Client: The target is the OCT domain of GTPase Obg from Brevibacillus brevis: RAEKEPDAFEITRDNEVFVVSGEKIEKLVRMTNLNSYDAAQRFARQMRSMGVDDALRKLGAKDGDTVRIGKLEFDFVE

The starting antibody Fv is: VH: QVQLVQSGAEVKKPGASVKVSCKASGYNFFMHSIHWVRQAPGQGLEWMGRIIALSGKTKYAPRLQDRVTMTRDTSTSTVYMELSSLRSEDTAVYYCARISSLAGALIYWGQGTTVTVSS VL: DVVMTQSPLSLPVTLGQPASISCKSSQSLLDSDGRNYFNWFQQRPGQSPRRLIYEISKRFSGVPDRFSGSGSGTDFTLKISRVEAEDVGVYYCMQRIEAPLTFGQGTRLEIK

Folding the sequences together gives this model.
């Protein structure tokens, strides 16, 4: 089978939490200072461009649902 | 540890405005929304709206949308709720909260800010 | 708006005895993802609310197992198997399936 592309991700569930996993997005979380306004904005744009927002929406995520990537948890927004 | 610390009690006259602050600490401020909920004396809880800390975008309860404004200051990790054209029925305790679905995590509430509207 | 209706509004209980609180929603809280967007909260005297139960029956960490939730669709029940003095307070149901988020009127639990 072909290897996953670097931007590939999977979404699973841990009870009410949507868990997003993938090489690129987990590395971005580890390497980004998400307490920085500019860095958080870039991170959000990258998640959107990778299709994470759209995938979560298609899976039924609602405003305020928790998303986890590695050790990071954040609120899904519609 | 996660903390939401609100500004102090306020007494206002009908027709005035009030602005309550909520300073967040102990977590990634930009990664979570802040909600506002109020509780009139002897009454239940009423959701007022929420603000997305990163974008500043808001969603308000339809009953209040003409009078409520929520903002944030990205440099101080602080959210504000302003309610205008105050009436006596706006007398309540106002809470900011991180209201989200988290397996194994707790919702975090501020200590509450009492706003009294009286002649 | 989704209307949440609790009963009873006042619930005096003898220590050690069971308590039961009902909540009805004006529409189904079951979403297409198979989850029910329904929560129970407890507000002790002089305190901010805290979450007890999510998705009808799942306890938050630190919530004693004497608290249990059940129900489906539009009818939900919170049970306390043996009421303790620390359980005094007001209990609220809440829906999160759509904005505005709405709460039940509250049920005041008191010790007889």

Consultant: All structures and outcomes here are computed rather than measured, with each effect judged by scoring a predicted interface.

Client: Numbering each chain sequentially, with target residues unprefixed, the first candidate is H:I52V/H:A103K/L:I97D. Heavy-chain H:Ile52 contacts Val77, H:Ala103 contacts Asn15 and Glu16, and light-chain L:Ile97 grazes Lys62. What happens?

Consultant: Computed binding goes up, making this the parent sequence. H:Val52 still meets Val77, while H:Lys103 only brushes Glu16. L:Asp97 in CDR-L3 gains a salt bridge and backbone hydrogen bond to Lys62. That charge pairing plausibly helps, though no change is isolated.

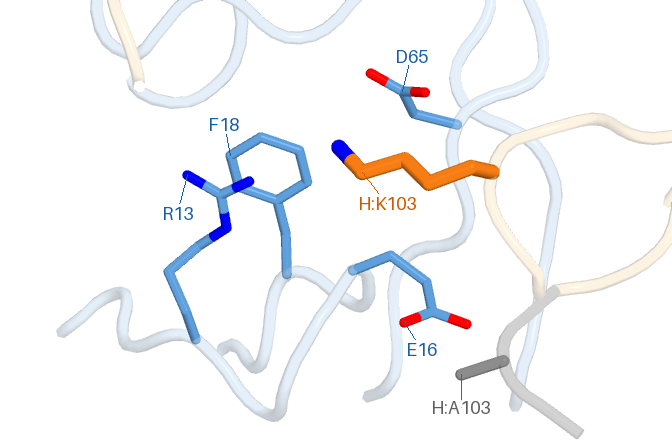
H:A103K near Arg13, Glu16 and Asp65, with the old side chain overlaid in gray, the new in orange and target residues in blue. Here and below, any dashes link polar atoms that lie close in one sampled model; the description keeps to bonds found in a majority of the models.

Client: What about H:N28R/H:H32I/H:K59H? H:Asn28 hydrogen-bonds to Leu34 and Asn35, H:His32 to Asp75, and H:Lys59 pairs with Glu78.

Consultant: Predicted binding is weaker, so the parent stays. Those polar links vanish, and H:Arg28 rests against Leu72. Neighboring backbone bonds to Asp75 also disappear, suggesting that CDR-H1 sits less well along the target strand.

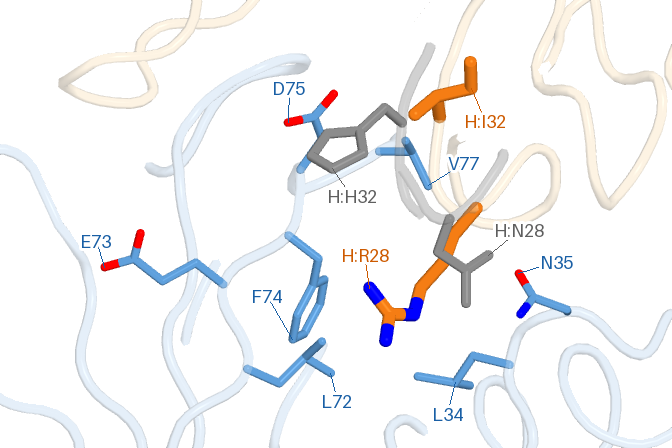
H:N28R/H:H32I with Leu34, Asn35, Leu72 and Asp75.

Client: And H:H32Q/H:K103R/L:R35Q? H:His32 bonds to Asp75, H:Lys103 brushes Glu16, and L:Arg35 contacts Glu16 and the like-charged Arg13.

Consultant: It is computed to be unfavorable. H:Gln32 bonds to the Glu73 backbone, H:Arg103 pairs with Asp14, and L:Gln35 bonds to Arg13. These gains may not repay the lost Asp75 and Glu16 contacts.

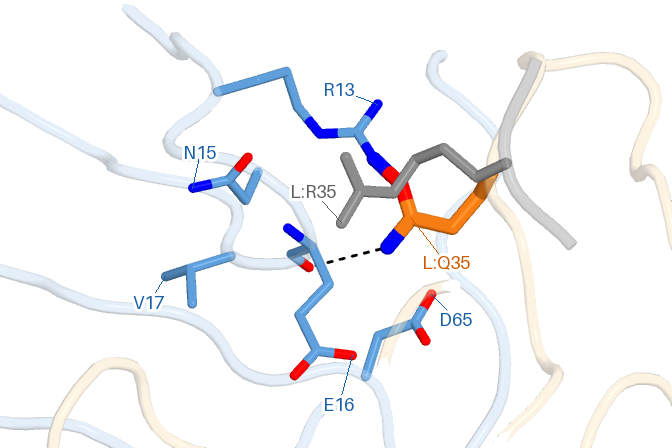
L:R35Q with Arg13, Glu16 and Asp65.

Client: How does H:S33M/H:K103G/L:A99Y fare? H:Ser33 bonds to Asp75 through its backbone, H:Lys103 grazes Glu16, and L:Ala99 has no steady partner.

Consultant: It is predicted to stabilize the complex and becomes the parent sequence. H:Met33 keeps the backbone bond and lies against Asp63, Gly64, Asp75 and Val77. L:Tyr99 hydrogen-bonds to Asp63, while H:Gly103 contacts little. The larger side chains probably fill unused space around Asp63.

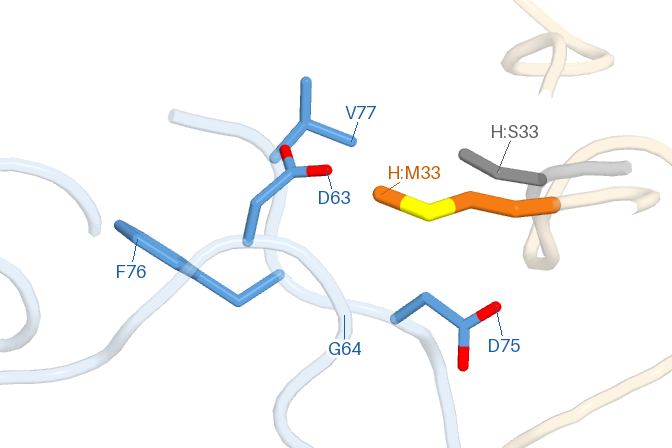
H:S33M with Asp63, Gly64, Asp75 and Val77.

Client: What of H:N28L/H:M33L/H:L102N? H:Asn28 bonds to Asn35, H:Met33 has those contacts, and the H:Leu102 backbone bonds to Glu16.

Consultant: Predicted binding is about the same, so the parent stays. H:Leu28 lies against Leu34 and Asn35, H:Leu33 keeps Asp63 and Asp75, and H:Asn102 loses the bond. New packing may offset the losses.

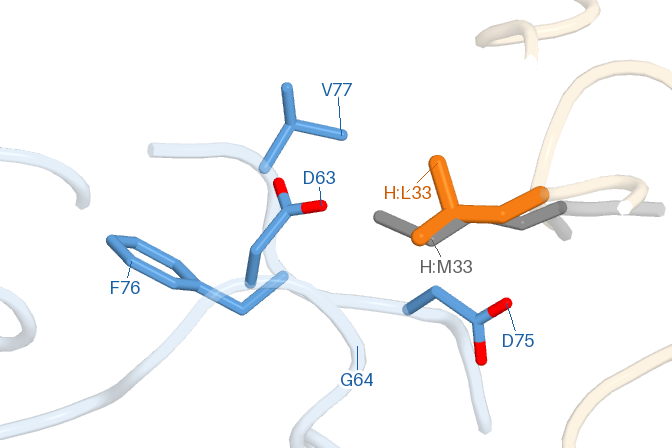
H:M33L with Asp63, Gly64, Asp75 and Val77.

Client: And L:D33Q/L:R96S/L:D97E? The old residues form salt bridges with Arg13, Asp65 and Lys62, respectively.

Consultant: It is level by the score and is not carried forward. L:Gln33 and L:Ser96 lose their bridges, while L:Glu97 preserves the pairing with Lys62. The lost bridges seem dispensable, perhaps because water competes for those charges.

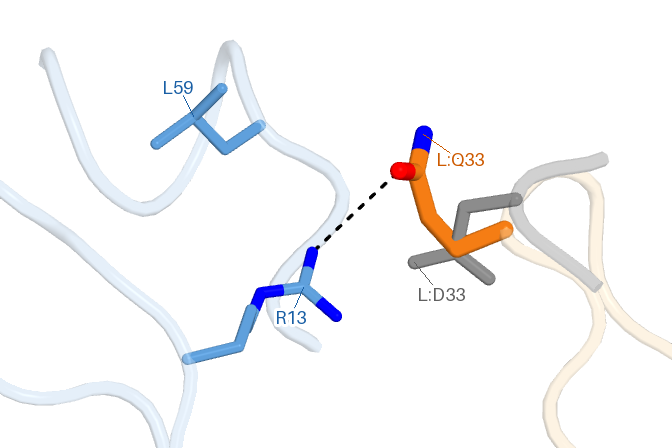
L:D33Q with Arg13 and Leu59.

Client: What about H:N28L/H:L102D/L:R35Y? H:Asn28 bonds to Asn35, H:Leu102 to Glu16, and L:Arg35 to Glu16 and Asp65.

Consultant: Computed binding holds steady, and the parent remains. H:Leu28 again meets Leu34 and Asn35, H:Asp102 grazes Glu16, and L:Tyr35 covers Arg13, Asn15 and Glu16. Packing and reduced repulsion from Arg13 may balance the lost bonds.

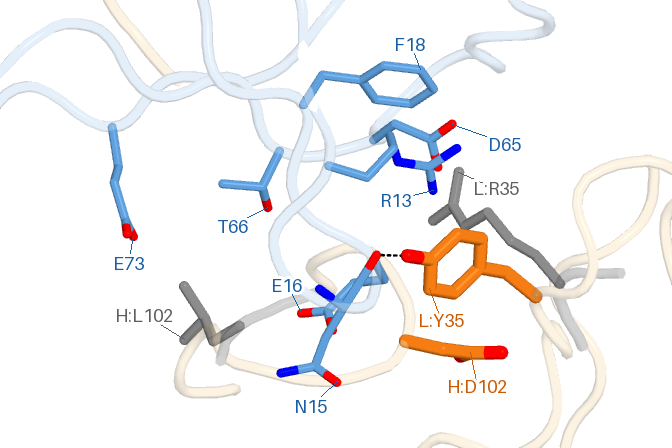
H:L102D/L:R35Y with Arg13, Asn15, Glu16 and Asp65.

Client: And H:M33L/L:Y37F/L:Y99D? H:Met33 touches Asp63, Gly64, Asp75 and Val77, while L:Tyr37 hydrogen-bonds to Asp65 and L:Tyr99 to Asp63.

Consultant: This is predicted to destabilize the complex. L:Phe37 retains only a Lys62 contact, and L:Asp99 disengages. Since H:Leu33 was tolerated earlier, suspicion falls on losing the tyrosine bonds and placing an acid near Asp63.

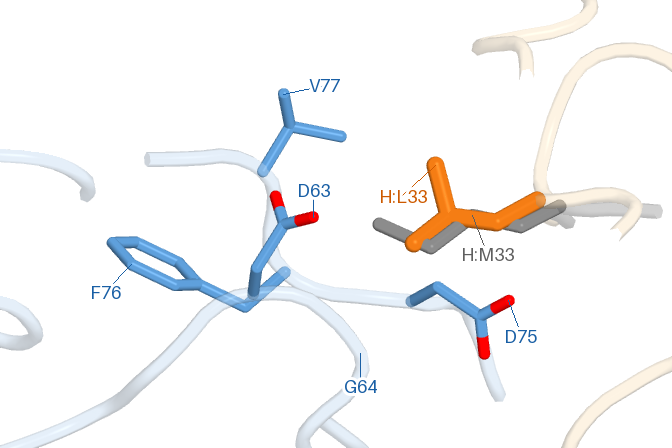
H:M33L beside Asp63, Gly64, Asp75 and Val77.

Client: How about H:Y27T/L:R35K/L:Y54V? H:Tyr27 skims Asn35, L:Arg35 engages Glu16 and Asp65, and framework L:Tyr54 leans on Glu16.

Consultant: It is computed to be neutral, leaving the parent in place. H:Thr27 still skims Asn35, L:Lys35 loses the Asp65 bridge, and L:Val54 hardly reaches Glu16. These contacts appear secondary.

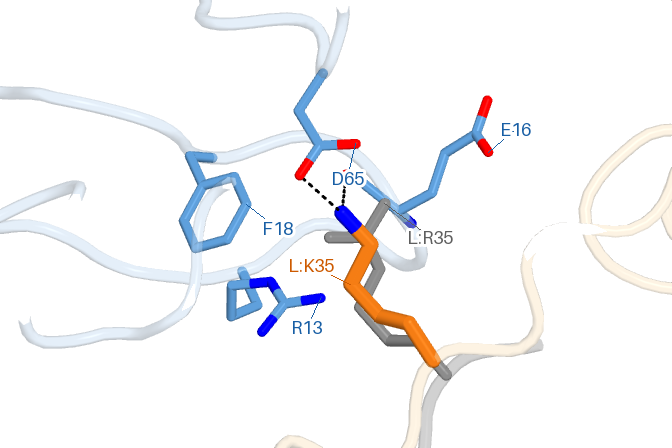
L:R35K with Arg13, Glu16 and Asp65.

Client: What follows from H:F29R/H:L54E/L:R96K? H:Phe29 grazes Asn35, H:Leu54 in CDR-H2 sits against helical Tyr37, Ala40 and Gln41, and L:Arg96 bonds to Asp63 and Asp65.

Consultant: Predicted binding is far weaker. H:Arg29 bonds to Asn35, H:Glu54 to Tyr37 and Gln41, and L:Lys96 to Gly64, but the pose shifts and H:Phe30 and H:Met31 each lose some packing. Charged groups probably suit this nonpolar patch poorly, despite their hydrogen bonds.

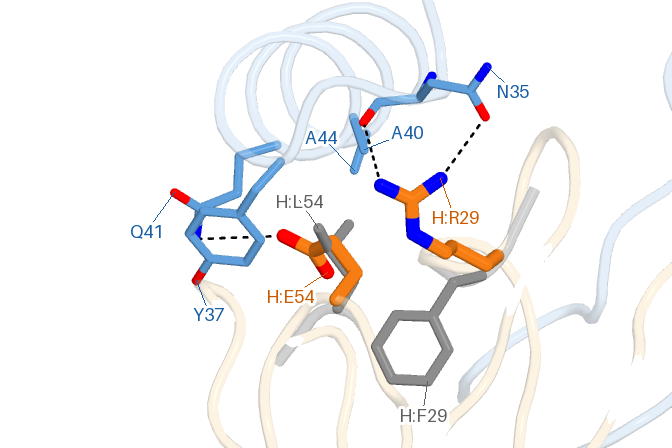
H:F29R/H:L54E with Asn35, Tyr37, Ala40 and Gln41.

Client: And H:R50N/H:L54Y/L:D33Y? H:Arg50 pairs with Asp63, H:Leu54 sits on the helix, and L:Asp33 pairs with Arg13.

Consultant: Computed binding goes down sharply. Both bridges vanish, H:Tyr54 meets Ala44 instead, and L:Tyr33 contacts Lys58 through Gly60. Losing the Arg13 bridge was tolerated before, so the heavy-chain changes are likelier causes.

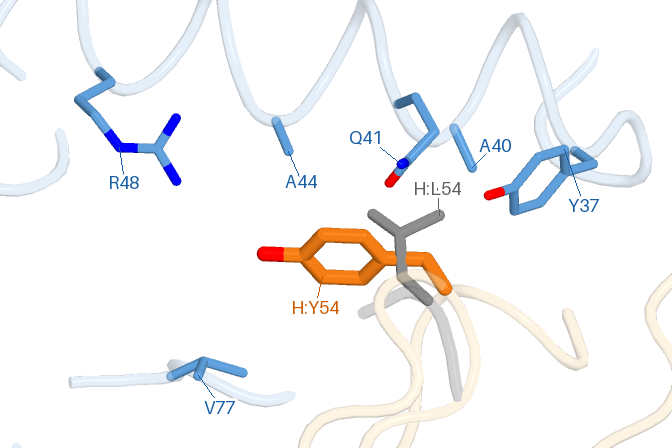
H:L54Y with Tyr37, Ala40, Gln41 and Ala44.

Client: What of H:L102Y/H:G103S/L:D31E? In CDR-H3, H:Leu102 bonds to Glu16 and H:Gly103 brushes Glu16 and Val17, while in CDR-L1, L:Asp31 grazes Lys62.

Consultant: Predicted binding is essentially unchanged, and the parent stays. H:Tyr102 adds packing and a Glu73 bond, H:Ser103 bonds to Glu16, and L:Glu31 pairs with Lys62. The contacts do not explain the lack of gain.

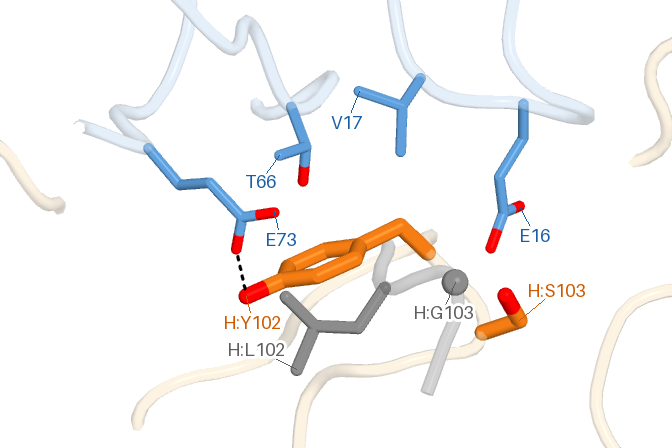
H:L102Y/H:G103S with Glu16, Val17, Thr66 and Glu73.

Client: And H:M33Y/H:S101Y/H:G103S? H:Met33 lies between Asp63 and Val77, H:Ser101 bonds to Glu16 and Thr66, and H:Gly103 skims Glu16.

Consultant: It is inferior by the score. H:Tyr33 adds hydrogen bonds, but H:Tyr101 loses the serine's, H:Ser103 has no steady partner, and H:Leu102 releases Glu16. Extra bulk may unseat CDR-H3.

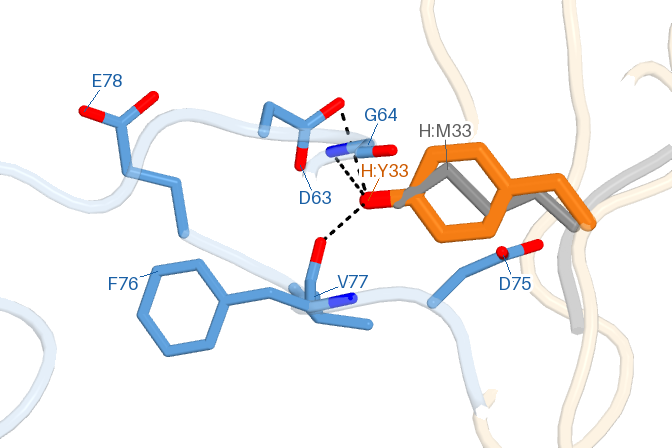
H:M33Y with Asp63, Gly64, Asp75 and Phe76.

Client: How does H:F30D/L:Y37P/L:D97Y do? H:Phe30 covers Asn35 through Tyr37 and Ala40, L:Tyr37 contacts Lys62 and Asp65, and L:Asp97 pairs with Lys62.

Consultant: Computed binding goes down. H:Asp30 keeps only Tyr37, and both light-chain positions disengage. Lost aromatic packing and charge pairing could each contribute.

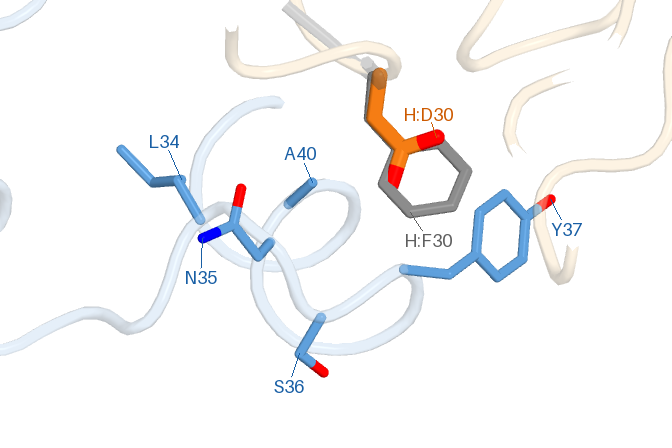
H:F30D with Asn35, Ser36, Tyr37 and Ala40.

Client: And H:M31I/H:M33R/L:R96F? H:Met31 nestles among Leu34, Ala40, Leu72 and Phe74, H:Met33 lies between Asp63 and Val77, and L:Arg96 bonds to Asp63 and Asp65.

Consultant: It is computed to be strongly unfavorable. No reliable pose emerges, so contacts cannot explain it. Branched or charged replacements might fit poorly where the flexible methionines sat.

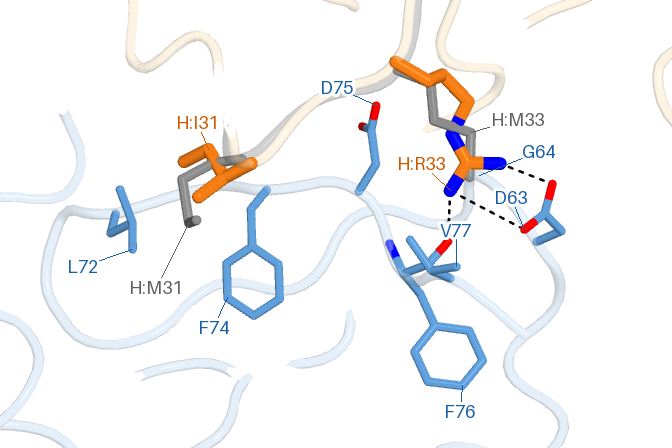
H:M31I/H:M33R with Asp63, Leu72, Phe74 and Asp75.

Client: Which design is best overall?

Consultant: The fourth candidate, with far stronger predicted binding than the start, from which it differs by H:S33M/H:I52V/H:A103G/L:I97D/L:A99Y: VH: QVQLVQSGAEVKKPGASVKVSCKASGYNFFMHMIHWVRQAPGQGLEWMGRIVALSGKTKYAPRLQDRVTMTRDTSTSTVYMELSSLRSEDTAVYYCARISSLGGALIYWGQGTTVTVSS VL: DVVMTQSPLSLPVTLGQPASISCKSSQSLLDSDGRNYFNWFQQRPGQSPRRLIYEISKRFSGVPDRFSGSGSGTDFTLKISRVEAEDVGVYYCMQRDEYPLTFGQGTRLEIK

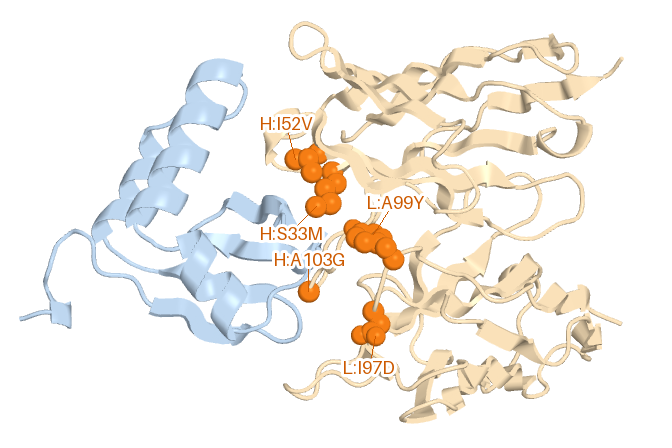
The final complex, with the target pale blue, the binder pale orange and changed side chains as orange spheres.

Client: What does this target want from a binder?

Consultant: Individual roles are inferred, because the changes come in groups. The predictions favor nonpolar H:Phe30, H:Met31 and H:Leu54 around Ala40, with H:His32 and the adjoining backbone bonded to Asp75. Around Asp63, they favor a flexible hydrophobic residue like H:Met33, positive H:Arg50 and hydrogen-bonding L:Tyr99. They also favor an acid at L:97 facing Lys62, L:Tyr37 bonded to Asp65, and small, polar H:Ser101 beside Glu16.

H:28, H:102 and L:35 tolerate some variety. The predictions argue against putting charge on the nonpolar patch, bulk at H:101 or an acid near Asp63, and against trading close packing for extra hydrogen bonds.